# A nanobody interface on a bacterial Tudor domain protein

A tryptophan at the end of a β-strand was the most distinctive residue of the binding site on the hypervirulence associated protein TUDOR domain-containing protein of Aureimonas altamirensis. The binder was a nanobody (VHH), and both chains are numbered sequentially as shown, without an antibody scheme.

Target sequence: MYRKGSKVTWTWGNGTAEGRVEEKFTEKVTRKIAGKSITRNADKDNPAYMVVQDDGAKALKSESELSKA

Starting nanobody: QVQLVESGGGLVQAGGSLRLSCAASGRTSDIDGMGWFRQAPGKEREFVAAISLIDGIRYYADSVKGRFTISRDNAKNTVYLQMNSLKPEDTAVYYCAAAANYSEYGGPTKGLDYWGQGTQVTVSS

The predicted pose of the binder on its target:
């Protein structure tokens, strides 16, 4: 479980992104990011989070896709 | 298709800085991600940094985190790699790469579709 402000990481191939939790969702959530709809099937056991980097870039990620920084 | 042209490589002393540029031309509307890889002699090509052109999320290899910064200029279809605090271990040919169909579920499913010719970065002690 992560709280707002938690420092987290996630991966793409061999790369790692770092950001902070901005918002938590415990139900299915869809957000439009750069014109694309991104959906996560969140629930109490696998919440979803909006995560943000210092320059304001945002991604929607399930808890299972995140690691503690 | 898409052409990638790197620039900015060269010789620099340890502790110094360099800024690499990668200009994309052609059908650039099909590119959803761009990044940098490097290959030192006798080693496998390794990931350095990438930026999603969809959401702007930046990714780094652990070996460069805190020292290198990737950025973009959408008006010029160009990405940059600012390399600070350079070490001799950063010596390599740096390749720009681009992906079509950048999936938010884990990046490109087939790897990177386009590659530049590479630019040499040499860091002397």

All structures were predicted by computation, and all outcomes were calculated from the modelled interface rather than measured.

At the start, that tryptophan, target W12, lay against binder F47, A50, Y59, Y102, P108 and L112. In the binder's CDR2, I57 and Y59 shared a second tryptophan, target W10, while R58 engaged target Q53 and D55. Binder Y60 formed a backbone hydrogen bond with target T16, and binder D32, K65 and E104 made salt bridges to target K36, E18 and R40, respectively. A script chose each variant's replacements and applied them to the incumbent, the best design up to that point.

## CDR3 beside target W12

Variant 1 combined Y102→F and G106→A, giving a predicted gain, and became the incumbent. Binder F102 kept the tyrosine's packing against target W12 and added a backbone hydrogen bond to it. A106 only grazed target G13, and binder E104 no longer rested on target I38. The hydroxyl at position 102 thus appeared dispensable, although the gain could not be assigned to either replacement alone.

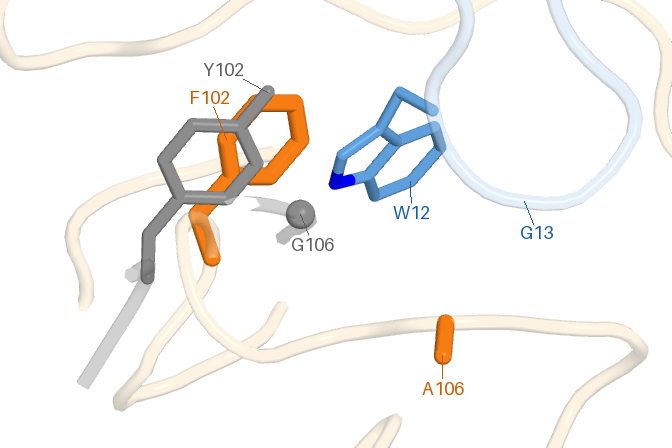
Y102→F and G106→A beside target W12 and G13, with the earlier binder laid onto the new pose, old side chains in gray, new ones in orange and target residues in blue. Each close-up shows one of several predicted models, with close polar atoms joined by dashes; some don't hold up in repeat predictions, and the text doesn't count them.

## CDR2 and its neighbours along the target strands

Variant 2 carried D55→N and G56→Q, and the modelled interface deteriorated. Binder position 55 made only glancing contacts near target I33 and A34 before and after, as did position 56 near target Q53 and A57. These contacts did not explain the loss, though the loop may have benefited from the charge or from glycine's backbone freedom.

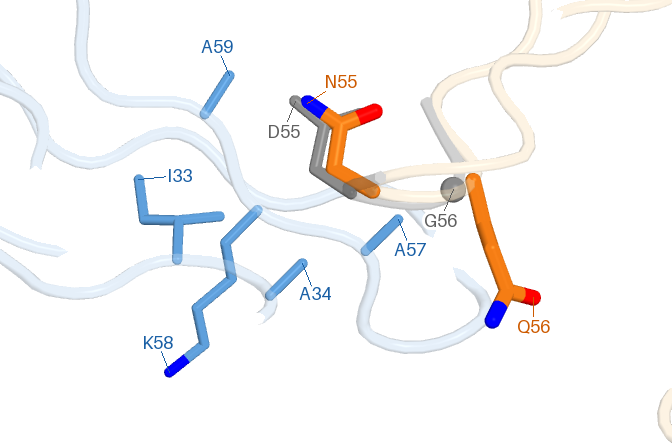
Binder D55→N and G56→Q with target I33, A34, A57, K58 and A59.

In variant 3, I57→V with Y59→N produced a large predicted loss. Binder I57 had packed against target W10, Q53 and A57 to A59, while Y59 had hydrogen-bonded to target W10 and covered W10, W12 and G15 to A17. The variant could not be placed reliably on the target. Shrinking both side chains probably removed much of the central nonpolar packing.

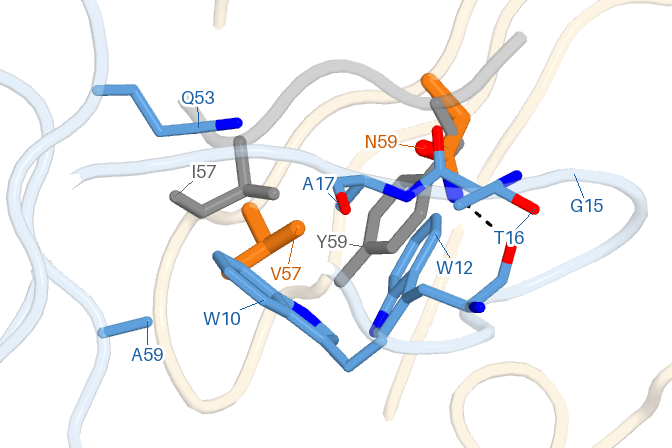
I57→V and Y59→N among target W10, W12, T16, Q53 and A59.

Variant 4, with D32→L in CDR1 and R58→H, was predicted to bind more weakly. Histidine hydrogen-bonded to target Q53 and D55 but lacked arginine's salt bridge to the latter. Leucine gave up what was by then a marginal contact with target K36. Binder Y59 also lost its hold on target W10, and binder F47 its packing on target W12, so the cost may have extended beyond the missing charge.

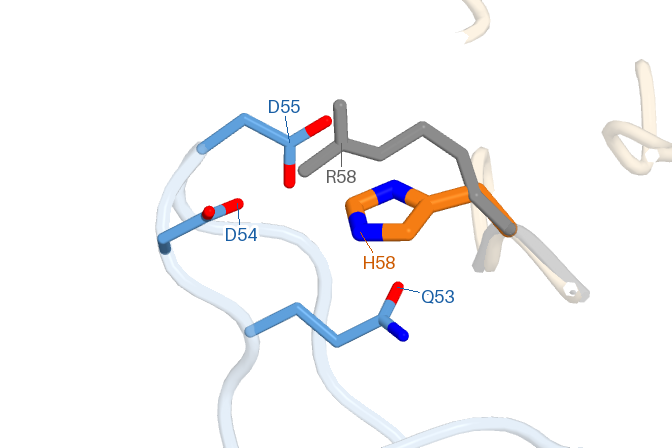
R58→H next to target Q53, D54 and D55.

The CDR3 replacements F102→L and Y105→F led to a predicted loss in variant 5. L102 still lay against target W12 but without the backbone hydrogen bond, and F105 reached W12 where the incumbent's tyrosine had no stable partner. Meanwhile, binder Y59 lost both its hydrogen bond and its packing with target W10, which may have outweighed the new contact.

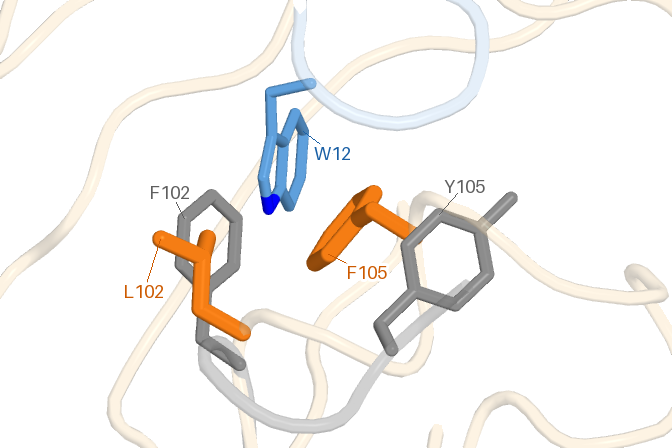
F102→L and Y105→F around target W12, with the earlier binder laid onto the new pose.

Variant 6 paired D55→N with Y59→R, and the modelled interface deteriorated sharply. No dependable binding mode remained. Since binder D55 had been peripheral, the likelier cause was at position 59, where a flexible, charged chain would be a poor substitute for a flat ring lying across the target's tryptophans and strand backbone.

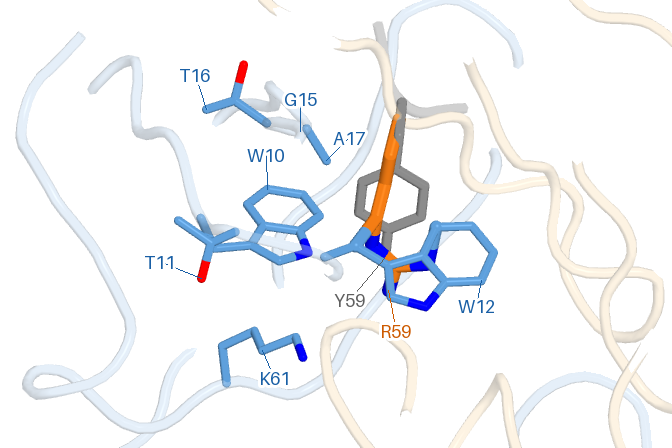
Y59→R with target W10 to W12, G15 to A17 and K61.

With R58→L and Y59→F, variant 7 was predicted to bind more weakly. Leucine retained the backbone hydrogen bond to target Q53 but could not form the salt bridge to target D55. Phenylalanine stayed on target W12, T16 and A17 while losing G15 and W10, including the hydrogen bond. An aromatic ring seemed able to preserve the pose, with the lost polar contacts a plausible source of the decline.

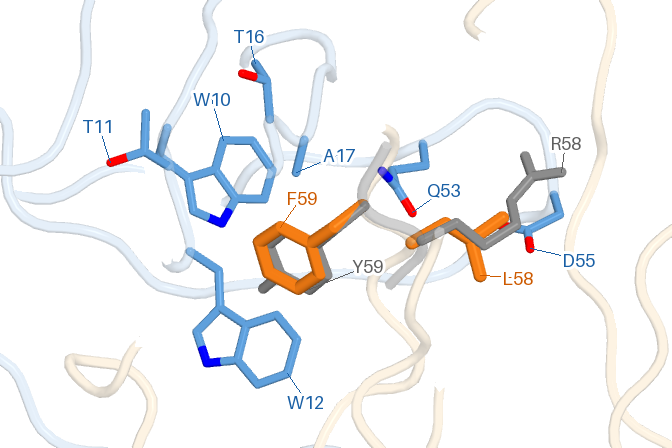
R58→L and Y59→F with target W10, W12, T16, A17, Q53 and D55.

Variant 8 introduced D55→L and R58→L, at a large predicted loss. Binder R58 had been bonded to target Q53 and D55, whereas the variant had no trustworthy pose. Because leucine at 58 had permitted a pose in variant 7, an additional hydrophobic residue at the lightly contacting position 55 may have compounded the damage.

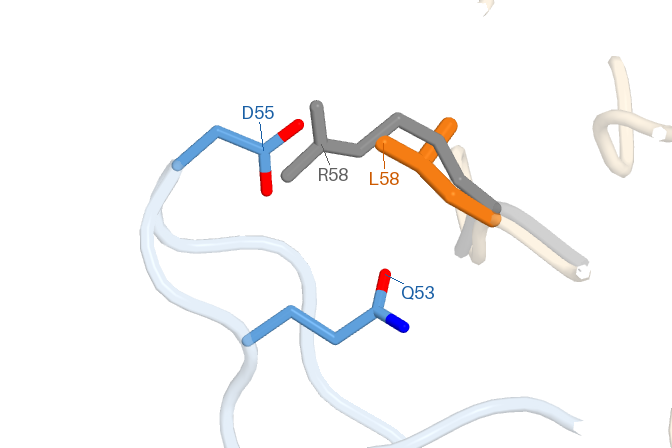
R58→L beside target Q53 and D55.

R58→K and Y105→L, in variant 9, left the modelled interface about level with the incumbent and were not retained. Lysine preserved the salt bridge to target D55 and the backbone bond to target Q53, adding a further hydrogen bond to Q53. L105 newly packed against target W12, while binder Y59 lost its packing on target W10 but kept the hydrogen bond. Either positive side chain appeared able to serve at position 58.

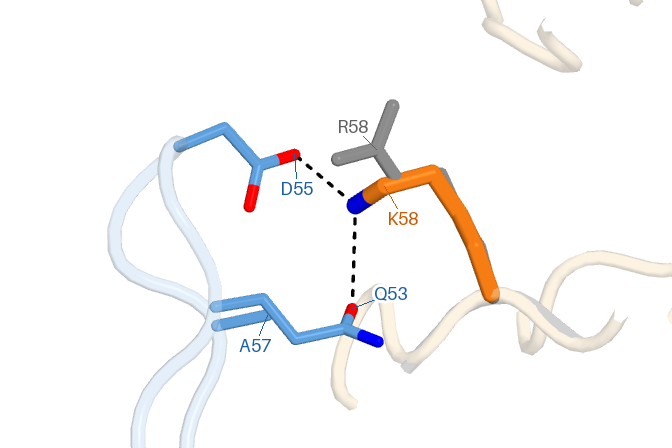
R58→K with target Q53, D55 and A57.

Variant 10, bearing D55→S and Y59→D, was predicted to bind much more weakly. Its position on the target was too uncertain for contacts to be assigned. Aspartate is much shorter than tyrosine and costly to remove from water, so it was probably ill suited to the largely nonpolar surface that Y59 had covered.

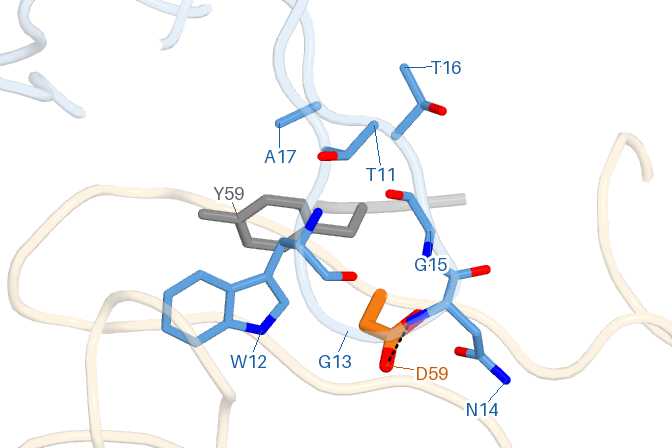
Y59→D alongside target residues T11 to A17.

In variant 11, D55→N and I57→Y caused a steep predicted loss. The isoleucine's packing against target W10, Q53 and A57 to A59 gave way to an unresolved pose. Tyrosine may have been too bulky for that space, although D55→N had also appeared in earlier losses and could have contributed.

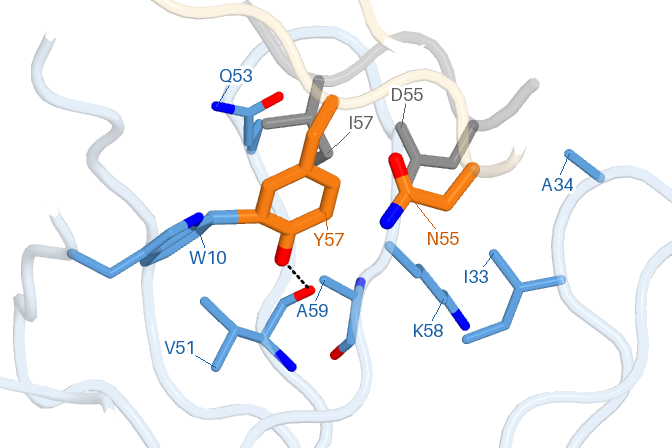
Binder D55→N and I57→Y near target W10, I33, V51, Q53 and A59.

Variant 12 joined I54→V to F102→L with no appreciable predicted change, and the incumbent stood. Valine packed against target K36, which isoleucine had only brushed. L102 kept contact with target W12 but lost the backbone bond, and binder F47 ceased to pack on W12. Leucine at 102 was therefore tolerable in this pairing, in which, unlike in variant 5, binder Y59 stayed on target W10.

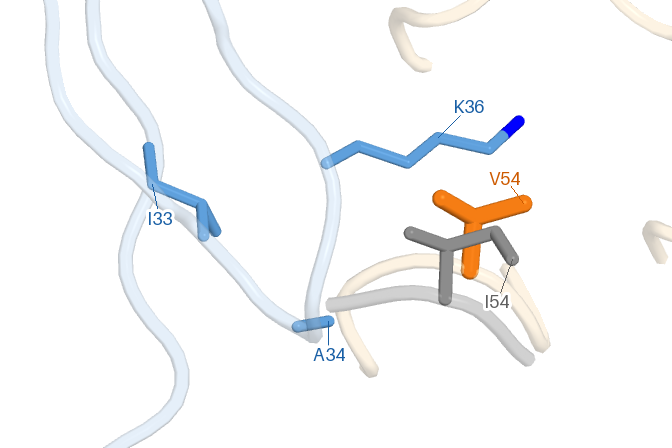
I54→V beside target I33, A34 and K36.

## CDR2 and CDR3 around the two target tryptophans

Variant 13 combined R58→K with S103→F; the modelled interface improved, and both replacements entered the incumbent. Lysine again kept the salt bridge to target D55 and engaged target Q53 more fully than arginine had. Where serine had made no lasting contact, F103 packed against target W12 and formed a backbone hydrogen bond to it. The neutral result of variant 9 suggested a role for F103, but neither replacement was tested alone.

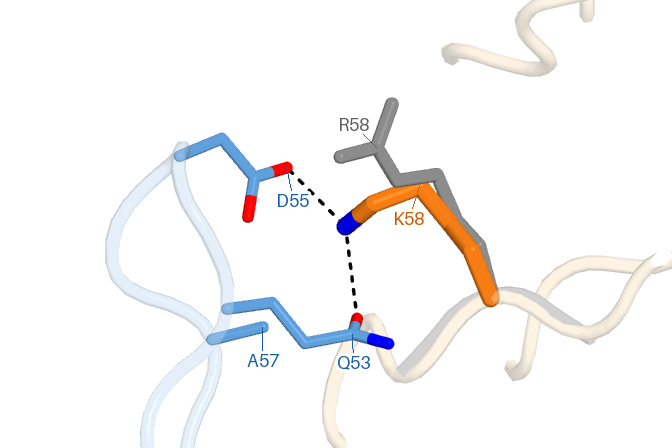
R58→K facing target Q53, D55 and A57.

I57→V and F103→R together gave variant 14 a large predicted loss. Valine, only one carbon smaller, still touched target W10 but no longer packed on target Q53 or A57 to A59. R103 left target W12 and brought its positive charge close to target K36. Binder F102 regained a backbone bond to W12 that the incumbent lacked, apparently too little to offset reduced packing and likely repulsion.

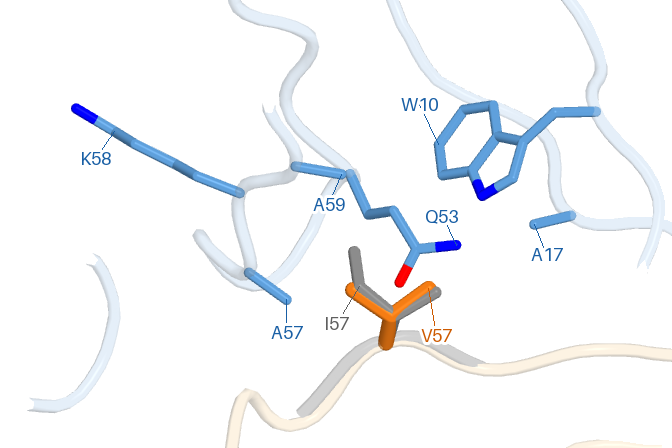
I57→V with target W10, A17, Q53 and A57 to A59.

Variant 15 carried A50→P and Y59→R, and its modelled interface deteriorated severely. Binder A50 had only skimmed target W12, whereas Y59 had spanned both tryptophans. As in variant 6, arginine at 59 came with no credible pose, and proline may additionally have distorted the binder strand leading into CDR2.

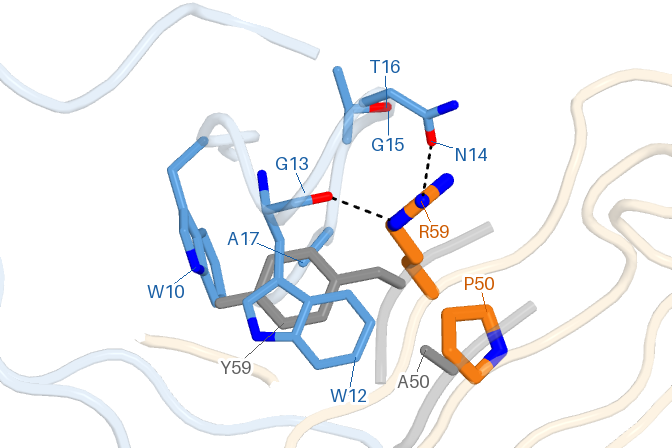
A50→P and Y59→R with target W10 and W12 to A17.

With I57→D and A106→N, variant 16 was predicted to bind far more weakly. The complex could not be modelled with confidence. Binder A106 had made only light contact with target W12 to N14, so the more probable cause was a carboxylate in the space isoleucine had filled between target W10 and A59.

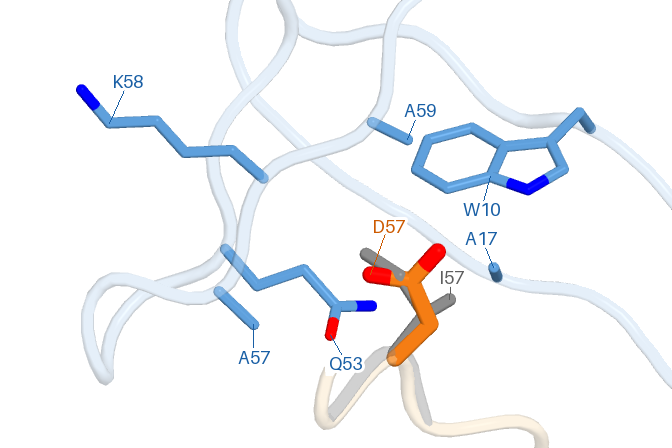
I57→D near target W10, A17, Q53 and A59, with the variant laid onto the earlier design's pose.

Variant 17 changed the same positions by I57→H and A106→L, again with a large predicted loss. No reliable pose emerged. Histidine is flat and polar, and presumably could not reproduce the fit of a branched aliphatic chain. Taken with valine, tyrosine and aspartate, it suggested that position 57 was sensitive to both shape and polarity, though each had been accompanied by another replacement.

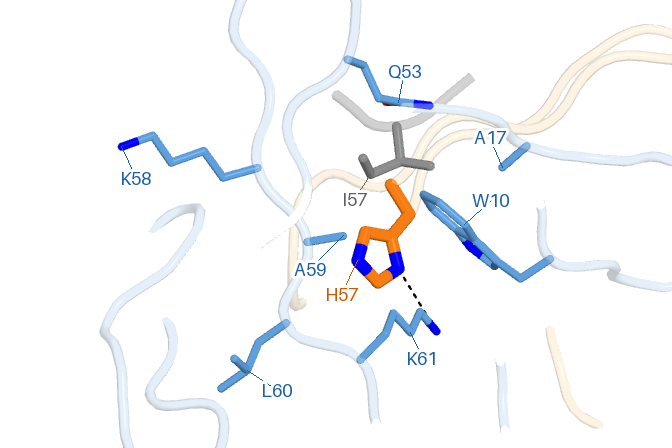
I57→H among target W10, A17, Q53 and K58 to K61.

## The rim around target W12

In variant 18, D55→Q and F102→Q resulted in a predicted loss. Binder Q55 packed against target I33, which aspartate had scarcely reached, but Q102 lost the phenylalanine's contact with target W12. Binder P108 came to rest on W12, seemingly without compensating. Together with variant 12, this was consistent with a preference for a hydrophobic side chain at position 102.

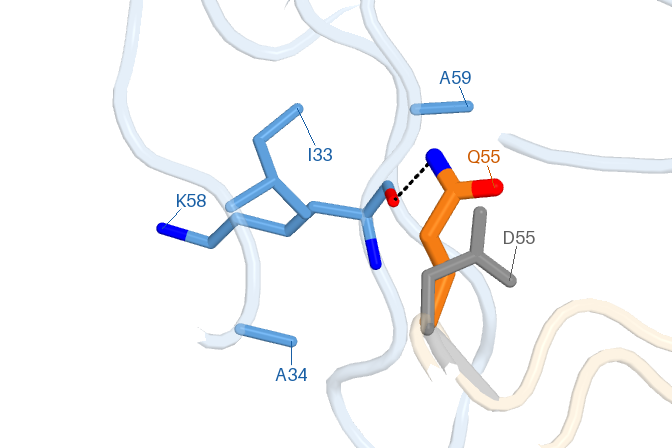
Binder D55→Q beside target I33, A34, K58 and A59.

Variant 19, with G33→V in CDR1 and P108→G in CDR3, was predicted to bind more tightly and became the incumbent. Neither position had held a stable contact in the previous incumbent; now V33 packed against target W12 and G108 formed a backbone hydrogen bond to target N14. Binder F103 lost its contacts with W12, while Y105 gained packing there and F102 recovered its backbone bond. Binder Y59 also reached target T11. Valine plausibly filled space beside the indole while glycine let CDR3 resettle, but their contributions were not separated.

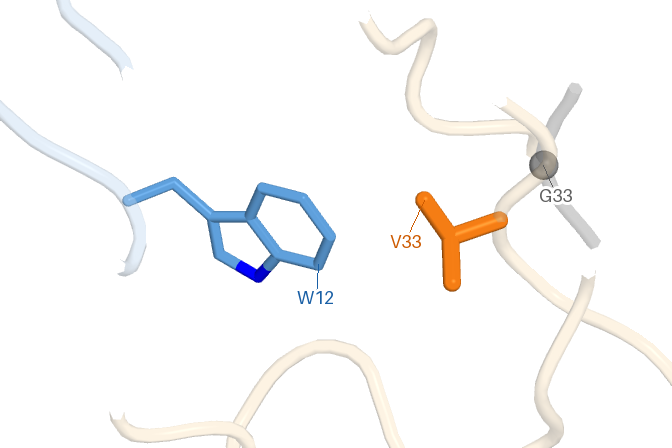
G33→V next to target W12.

## The complete interface

Variant 19 was the best design overall, with a confidently modelled interface and a large predicted gain over the start. It carried G33→V, R58→K, Y102→F, S103→F, G106→A and P108→G.

Final nanobody: QVQLVESGGGLVQAGGSLRLSCAASGRTSDIDVMGWFRQAPGKEREFVAAISLIDGIKYYADSVKGRFTISRDNAKNTVYLQMNSLKPEDTAVYYCAAAANFFEYAGGTKGLDYWGQGTQVTVSS

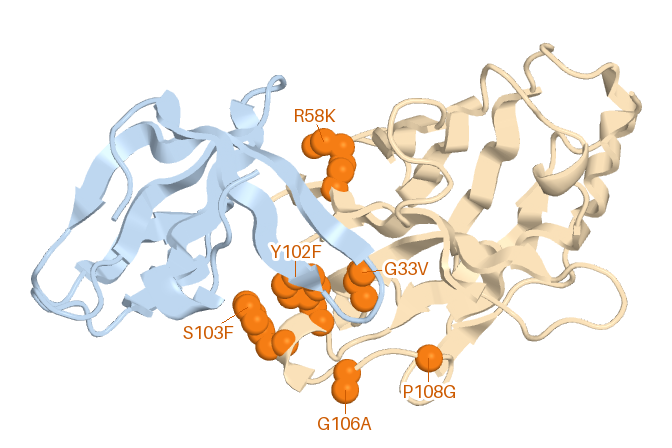
The whole final complex, with the target in pale blue, the binder in pale orange and side chains that differ from the start as orange spheres.

The predictions favored a binder anchored through CDR2. Position 57 was best served by isoleucine, fitted against target W10, Q53 and A57 to A59, and position 59 by tyrosine, covering both tryptophans and hydrogen-bonding to W10. Between them, lysine or arginine at 58 paired with target D55, while the backbone of neighbouring Y60 bonded to target T16.

They also favored a hydrophobic enclosure for target W12, supplied in the final design by binder V33, F47, A50, F102 and Y105, with backbone hydrogen bonds from F102 to target W12 and from G108 to target N14. Every predicted gain included a new contact with W12, although such a contact did not guarantee one.

Because replacements came in pairs, preferences at single positions remained inferences. Within that limit, the predictions argued against changing the size or polarity of binder I57, removing the aromatic ring at 59 or its hydrogen bond to target W10, and giving up the positive charge at 58. Replacing binder D55, putting glutamine at 102 and placing a positive charge at 103, near target K36, likewise appeared only in predicted losses.